A nanobody against a Lachnospiraceae HPt domain

The surface covered by this nanobody belonged to a histidine-containing phosphotransfer (HPt) domain protein from Lachnospiraceae. It was a largely hydrophobic patch formed by neighboring helices, edged by a short loop carrying a methionine and an aspartate.

Target sequence: MSELLDKCKAYGADVTGAMERFMDDEELYEMCLEQFADDPGFAGLEKAVGEKQYKEAFEHAHALKGVAGNLGLTPLFEAVCELVEPLRAEDYSNIDAEYARIEEERERLNKLIGR

Starting nanobody: QVQLVESGGGLVQAGDSLRLSCAASGRISSRLNPGWFRQALGKEREFVAVITSSDGSTYYTDSVKGRFTISRDNAKNTVYLQMNSLKPEDTAVYYCARFFDLGDDGYFENIIVLYWGQGTQVTVSS

Computed backbone of the complex, before any changes:
Amino acid sequence: MSELLDKCKAYGADVTGAMERFMDDEELYEMCLEQFADDPGFAGLEKAVGEKQYKEAFEHAHALKGVAGNLGLTPLFEAVCELVEPLRAEDYSNIDAEYARIEEERERLNKLIGR
Amino acid sequence: QVQLVESGGGLVQAGDSLRLSCAASGRISSRLNPGWFRQALGKEREFVAVITSSDGSTYYTDSVKGRFTISRDNAKNTVYLQMNSLKPEDTAVYYCARFFDLGDDGYFENIIVLYWGQGTQVTVSS
């Protein structure tokens, strides 16, 4: 358990800030982290971007942003923000590249939790 | 392994009452909030009610306030939803859940649901 949190810190996560929300319950944080990695919003975002359904993509990305931020997953949070803001502004000129960065960070999250 | 099993759903007429139960098996962190969600045909799953683990406060979506009551029996590891004055718009599959509130603002907008029940159908005829 402490090994995963050490990996999260090395990844760049704000574990100290997140632990305040979890009242230092490391096991609960780890369970939430694992559940978030399976969040259906990731698949929903992938599908929406692939089908150019950008309003739907915004809704998925916005939800992912909130959870990533509250879990302290700073690299993923920043990647999601970089997609959310163009989607909000209806600027779709670089969406595929912005989405690709989220997928990269999702893969790093999966590796972090042993997937 | 944690399982949540809803019961008590059924077909009733407008104005009737139903009581839903959610029995839990397995170990569930006391920091998770018991709650109820529902999903009407063709709609997204929506929050209905929560009883917070921190202090037992209850919160409800506006459309059910005054008609629905959430409660819990910790000895039986069971959560209840008493549904009075039922309306046709309450028709849905009802899911019990155990979730953590990441948000810190009392609105339950950023949550992680760690456990869902399989759902029980409630149908309210006019």
């Amino acid at each position: 358990m402490s090994e995963l949190l050490d990996k999260c810190k090395a990844y760049g996560a704000d574990v100290t800030g997140a632990m305040e929300r979890f009242m230092d319950d490391e096991e609960l944080y780890e369970m939430c982290l694992e559940q978030f990695a399976d969040d259906p919003g990731f698949a929903g975002l992938e599908k929406a971007v692939g089908e150019k359904q950008y309003k739907e993509a915004f809704e998925h990305a916005h939800a992912l942003k909130g959870v990533a931020g509250n879990l302290g997953l700073t690299p993923l949070f920043e990647a999601v923000c970089e997609l959310v803001e163009p989607l909000r502004a209806e600027d779709y000129s670089n969406i595929d590249a912005e989405y690709a960065r989220i997928e990269e960070e999702r893969e790093r999250l999966n590796k972090l939790i042993g997937r | 392994q944690v399982q949540l099993v809803e019961s008590g759903g059924g077909l009733v007429q407008a104005g009737d009452s139903l009581r839903l139960s959610c029995a839990a098996s397995g170990r569930i962190s006391s920091r998770l909030n018991p709650g109820w969600f529902r999903q009407a045909l063709g709609k997204e799953r929506e929050f209905v009610a929560v009883i917070t683990s921190s202090d037992g406060s209850t919160y409800y979506t506006d459309s059910v306030k005054g008609r629905f009551t959430i409660s819990r029996d910790n000895a039986k590891n069971t959560v209840y939803l008493q549904m009075n004055s039922l309306k046709p718009e309450d028709t849905a599959v009802y899911y019990c859940a155990r979730f953590f509130d990441l948000g810190d603002d009392g609105y339950f907008e950023n949550i992680i649901v760690l456990y869902w029940g399989q759902g029980t159908q409630v149908t309210v005829s006019s």

All structures and binding outcomes here were computed, and none was measured. Residues are numbered sequentially along each chain, not by an antibody scheme. Every mutation was in the nanobody, and each mutant was compared with its parent, the best design up to that point.

At the start, CDR1 residue R31 lay against target M23 and L28 and formed a salt bridge with D25. In CDR3, F100 met target F22, L28 and C32, while L102 met F22, V67, N70 and L71. N110 rested on target G66, I112 on C32, Q35, V67 and L71, and L114 on M31, C32 and Q35.

N110I, in CDR3, was predicted to be advantageous. The asparagine had reached only target G66, whereas isoleucine also met V67. A glycine and a valine offer no polar side chains, so a hydrocarbon probably suited them better than an amide. This mutant became the parent.

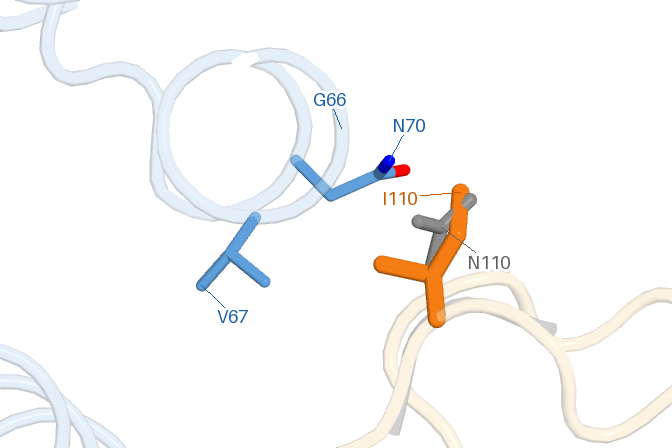
N110I beside target G66, V67 and N70, with the old side chain gray, the new one orange and target residues blue. Here and below, any dashes link polar atoms that lie close in one sampled model; the discussion ignores those that don't recur across predictions.

R31I with L102Y was expected to be a much weaker binder. In the parent, R31 touched target M23 and L28, and L102 added a backbone hydrogen bond with R21 to its side-chain contacts. The mutant could not be placed reliably, so lost charge and added bulk both remained possible causes.

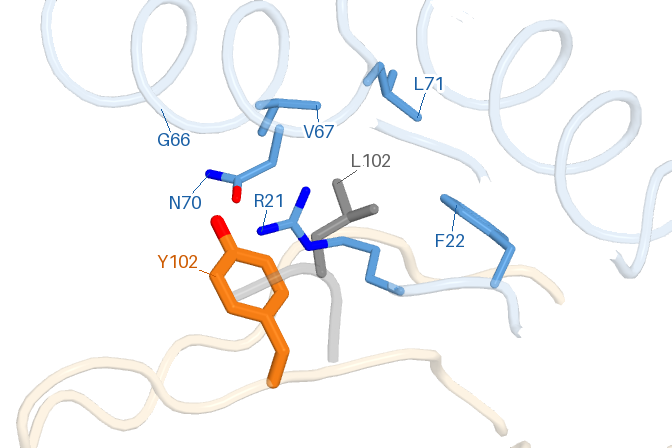
L102Y near target F22, V67, N70 and L71, with the mutant laid onto the parent's pose.

The CDR3 pair L102I and L114V was predicted to destabilize the complex greatly. I102 kept target F22 and N70 but lost V67, L71 and the bond to R21, and V114 kept only M31. Although F100 gained target M23, I112 lost Q35 and L71. Side chains that branch near the backbone may have lacked leucine's reach.

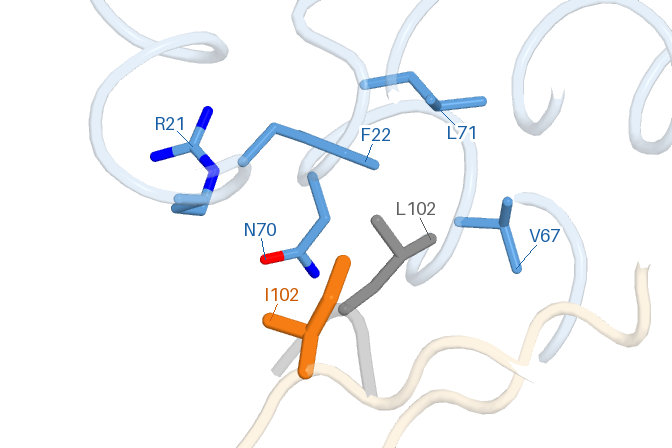
L102I among target R21, F22, V67, N70 and L71.

Together, R31F, L102Q and Y115R were predicted to bind far worse. They removed the arginine by the target loop, put an amide in a mostly nonpolar site, and added charge where CDR3 residue Y115 had grazed target M31. No dependable pose emerged to tell these effects apart.

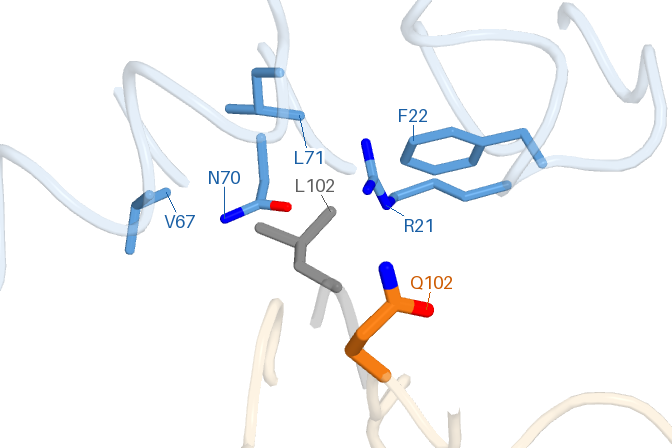
L102Q near target F22, V67 and L71, with the mutant superposed on the parent's pose.

I112L, L114Y and Y115D were expected to hurt badly. I112 and L114 had jointly covered target C32 and Q35, and Y115 lay at the margin by M31. Reshaping this cluster and putting a charge beside it may have spoiled the fit, but the mutant's placement was too uncertain to say.

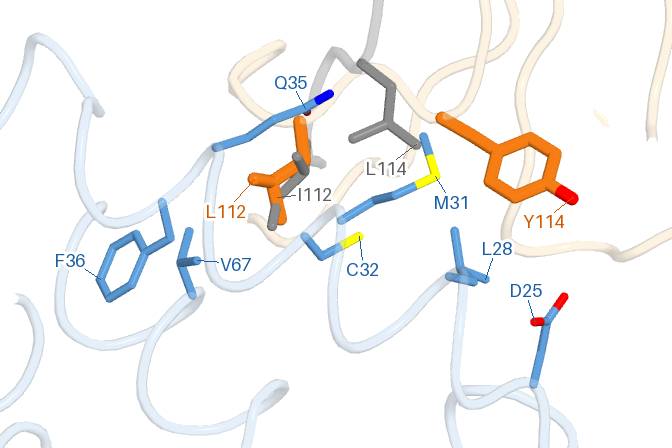
I112L and L114Y near target M31, C32, Q35 and V67.

The combination of S30P in CDR1 with F100V and Y107N in CDR3 was predicted to stabilize the complex. Valine touched target F22, L28 and C32 just as phenylalanine had, so the ring appeared dispensable. Positions 30 and 107 made no consistent contact before or after. The contacts did not explain the gain, and all three mutations passed into the new parent together.

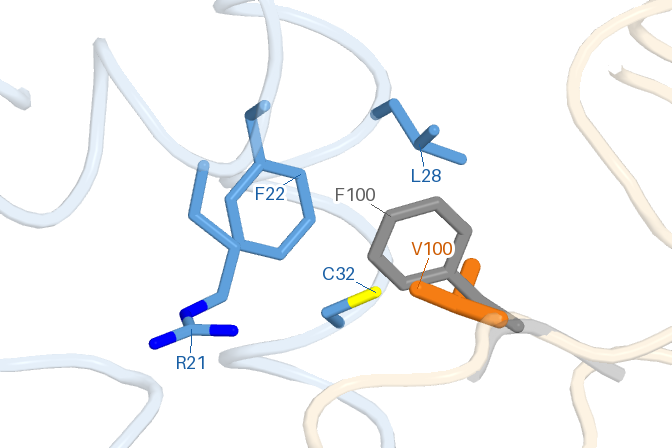
F100V against target F22, L28 and C32.

A mutant carrying L102P, G103A and L114F, all in CDR3, was predicted to bind much worse. It adopted another pose, in which P102 retained only target F22 and position 103 brushed M23 instead of R21. F114 left target M31 and added F36 and V67. Proline and alanine restrict the backbone more than the residues they replaced, which may have reshaped the loop, though the larger ring could also have moved the binder.

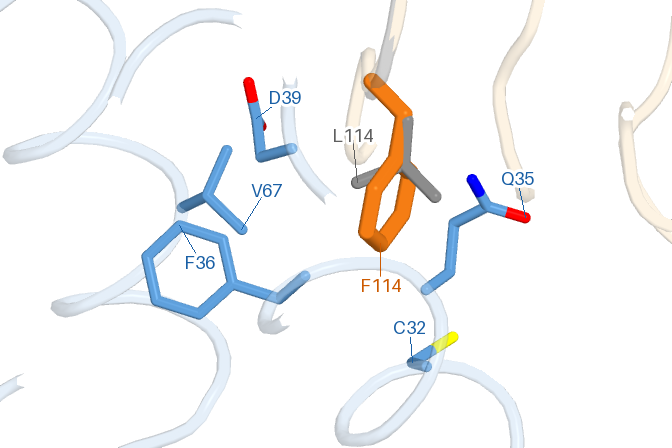
L114F near target C32, Q35, F36 and V67, with the parent laid onto the new pose.

L102F alone was predicted to be damaging. The ring kept target F22 and N70, but the contacts with V67 and L71 and the backbone bond to R21 disappeared. Since both side chains are hydrophobic, the site apparently selected for shape as well.

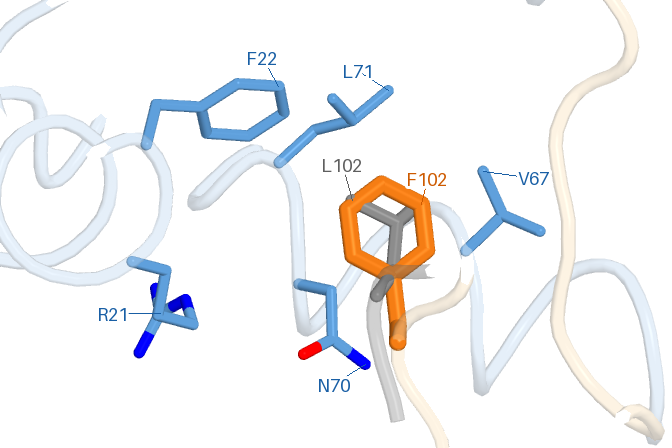
L102F among target F22, V67, N70 and L71.

S29H in CDR1 with E109D in CDR3 was expected to make a stronger binder. Serine had only skimmed target D25, but histidine hydrogen-bonded to it and lay against E27 and L28. R31 also gained a hydrogen bond to the backbone of target F22. Position 109 had no stable contact in either form, so histidine was the likelier contributor, although it was not tested alone. Both mutations were carried forward.

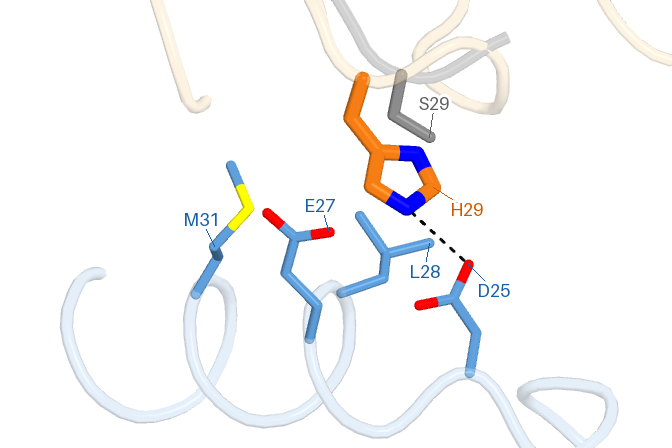
S29H beside target D25, E27 and L28.

R31K, I112T and Y115M were predicted to be severely damaging, and gave no trustworthy pose. The parent's R31 bonded to both target D25 and the F22 backbone, a double role that lysine's single amine might struggle to fill. Threonine brought a hydroxyl to a position facing target V67 and L71, while methionine replaced the tyrosine bordering M31.

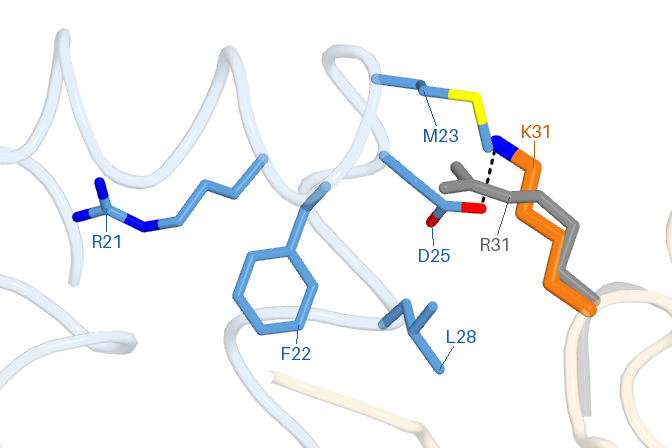
R31K near target F22, M23, D25 and L28.

For L32R in CDR1 with I110A and V113R in CDR3, the prediction was a far weaker binder. Alanine shortened the side chain covering target G66 and V67, and the arginines replaced residues in light contact with L28 and Q35. With the binder's position unresolved, the cause stayed open.

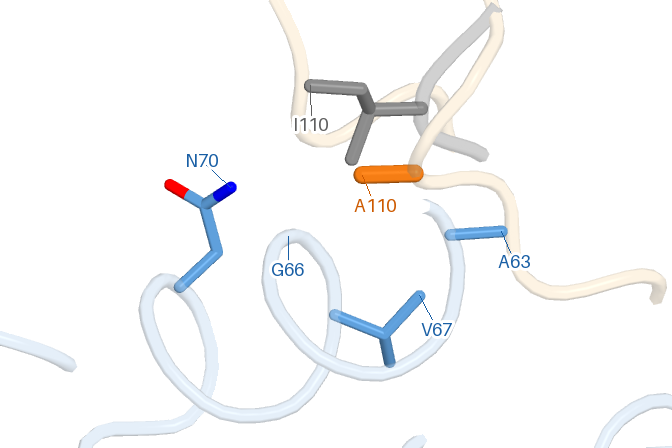
I110A near target G66, V67 and N70.

I110M plus I112D was expected to destabilize the complex sharply. The pose changed, and M110 left target G66 and V67 for H62. D112 lost all of isoleucine's contacts and merely grazed target N70. Burying a carboxylate against nonpolar residues is costly, which could explain the move.

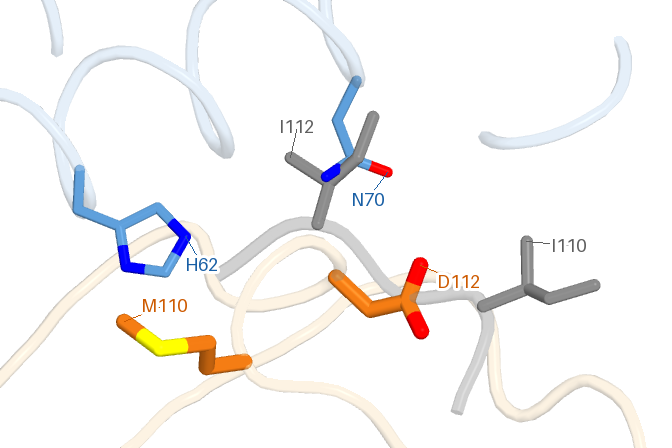
I112D and I110M with target H62 and N70, the parent laid onto the new pose.

R31G, with I111T and Y115L in CDR3, was predicted to bind worse. Glycine gave up the salt bridge, the hydrogen bond and the contact with target M23, keeping only a faint touch on L28. Position 111 still brushed target V67, and position 115 lost its slight contact with M31. The missing arginine was the most visible loss, though not necessarily the only cause.

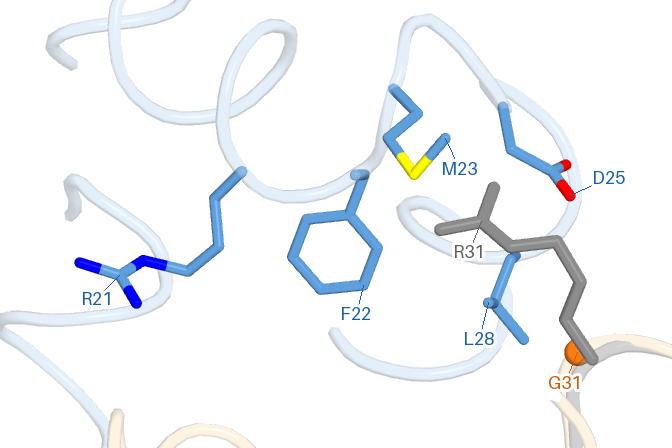
R31G near target F22, M23, D25 and L28.

Combining R31K, L102Q and I112V was expected to hurt greatly. Lysine preserved the salt bridge to target D25 but not the bond to F22. Q102 only skimmed target R21, and V112 kept C32 and gained F22 while losing Q35, V67 and L71. Binder V100 and I111 also picked up F22, and I111 made a backbone hydrogen bond with N70, but V100 lost C32 and I110 lost G66 and V67. The new contacts apparently could not make up for uncovering the hydrophobic patch.

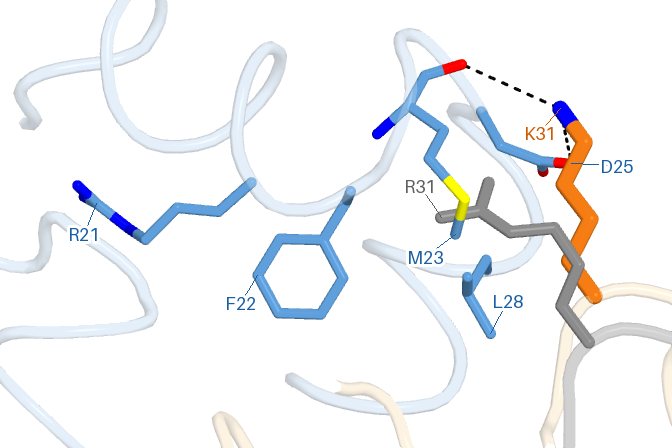
R31K beside target F22, M23 and D25.

I110L with V113N was predicted to bind far worse. L110 still met target G66 and V67, and N113 remained at the fringe of Q35. Elsewhere, L102 lost target L71 and Y115 settled more firmly against M31. These small shifts did not account for so large a setback.

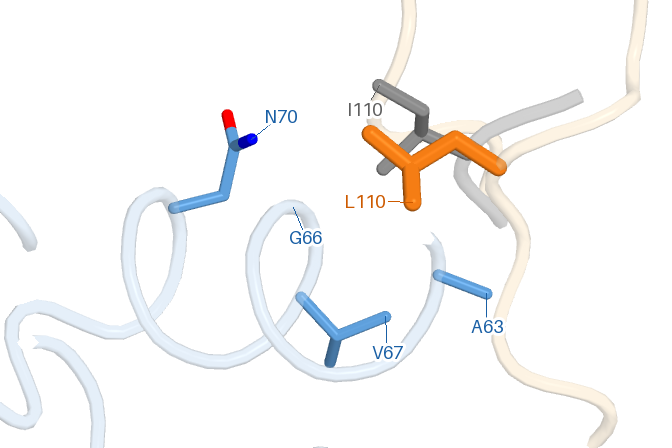
I110L near target G66, V67 and N70.

V113N by itself was expected to be a weaker binder. Both residues only brushed target Q35, so the contacts gave no reason. The setback was smaller than in the double mutant, which suggested that I110L had carried a cost of its own.

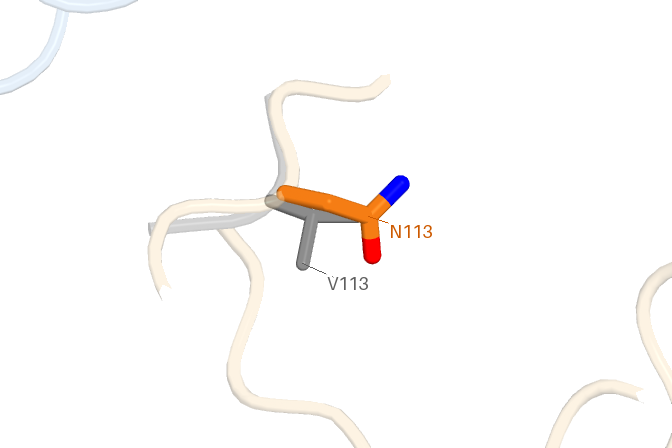
V113N, with no target residue close enough to be drawn.

The single mutation R31V was predicted to destabilize the complex. Valine still touched target M23 and L28 but could bond to neither D25 nor the F22 backbone. L114 gained target C32, while V100 lost L28 and L102 lost L71. Nonpolar contact alone seemed unable to replace arginine's polar interactions.

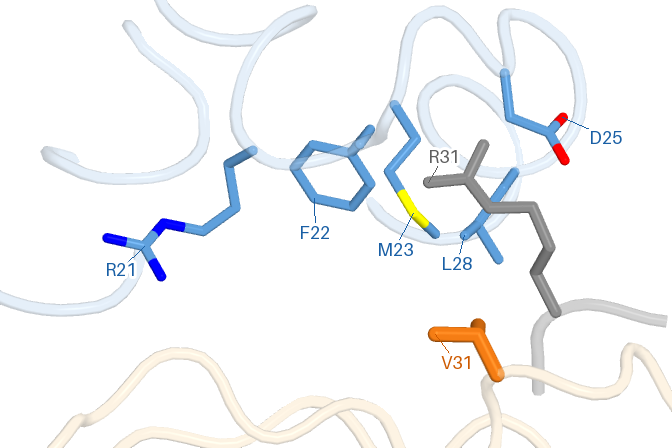
R31V beside target F22, M23, D25 and L28.

The best design overall carried S29H, S30P, F100V, Y107N, E109D and N110I. It was predicted to bind far better than the starting nanobody, and its interface was modelled with confidence.

Final nanobody: QVQLVESGGGLVQAGDSLRLSCAASGRIHPRLNPGWFRQALGKEREFVAVITSSDGSTYYTDSVKGRFTISRDNAKNTVYLQMNSLKPEDTAVYYCARFVDLGDDGNFDIIIVLYWGQGTQVTVSS

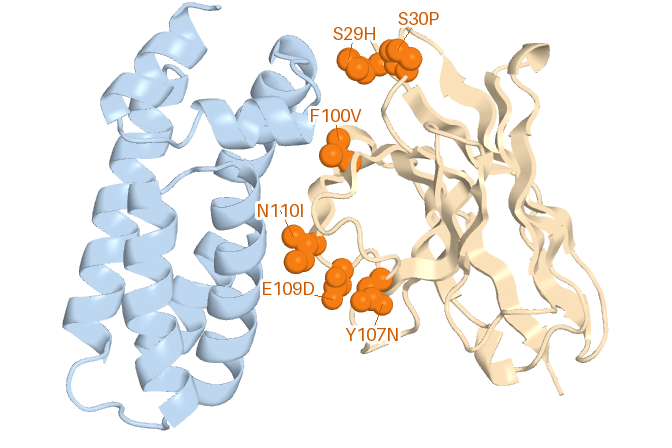
The whole final complex, with the target pale blue, the binder pale orange and side chains that differ from the start as orange spheres.

For this target, the predictions favored polar partners at the loop and closely fitting aliphatic side chains on the helices. In CDR1, they favored arginine at 31, bonding to target D25 and the F22 backbone, with histidine at 29 as a probable further partner for D25. In CDR3, they favored leucine at 102 against target F22, V67, N70 and L71, isoleucine at 110 over G66 and V67, isoleucine at 112 between C32, Q35, V67 and L71, and leucine at 114 by M31 and Q35. Valine sufficed at 100, against target L28 and C32.

The predictions disfavored losing R31, placing a ring at 102, and replacing the peripheral V113 with asparagine. Polar or charged residues at 102 and 112 also fared poorly, as did even conservative swaps at 102, 110, 112 and 114, although these were tested only alongside other mutations.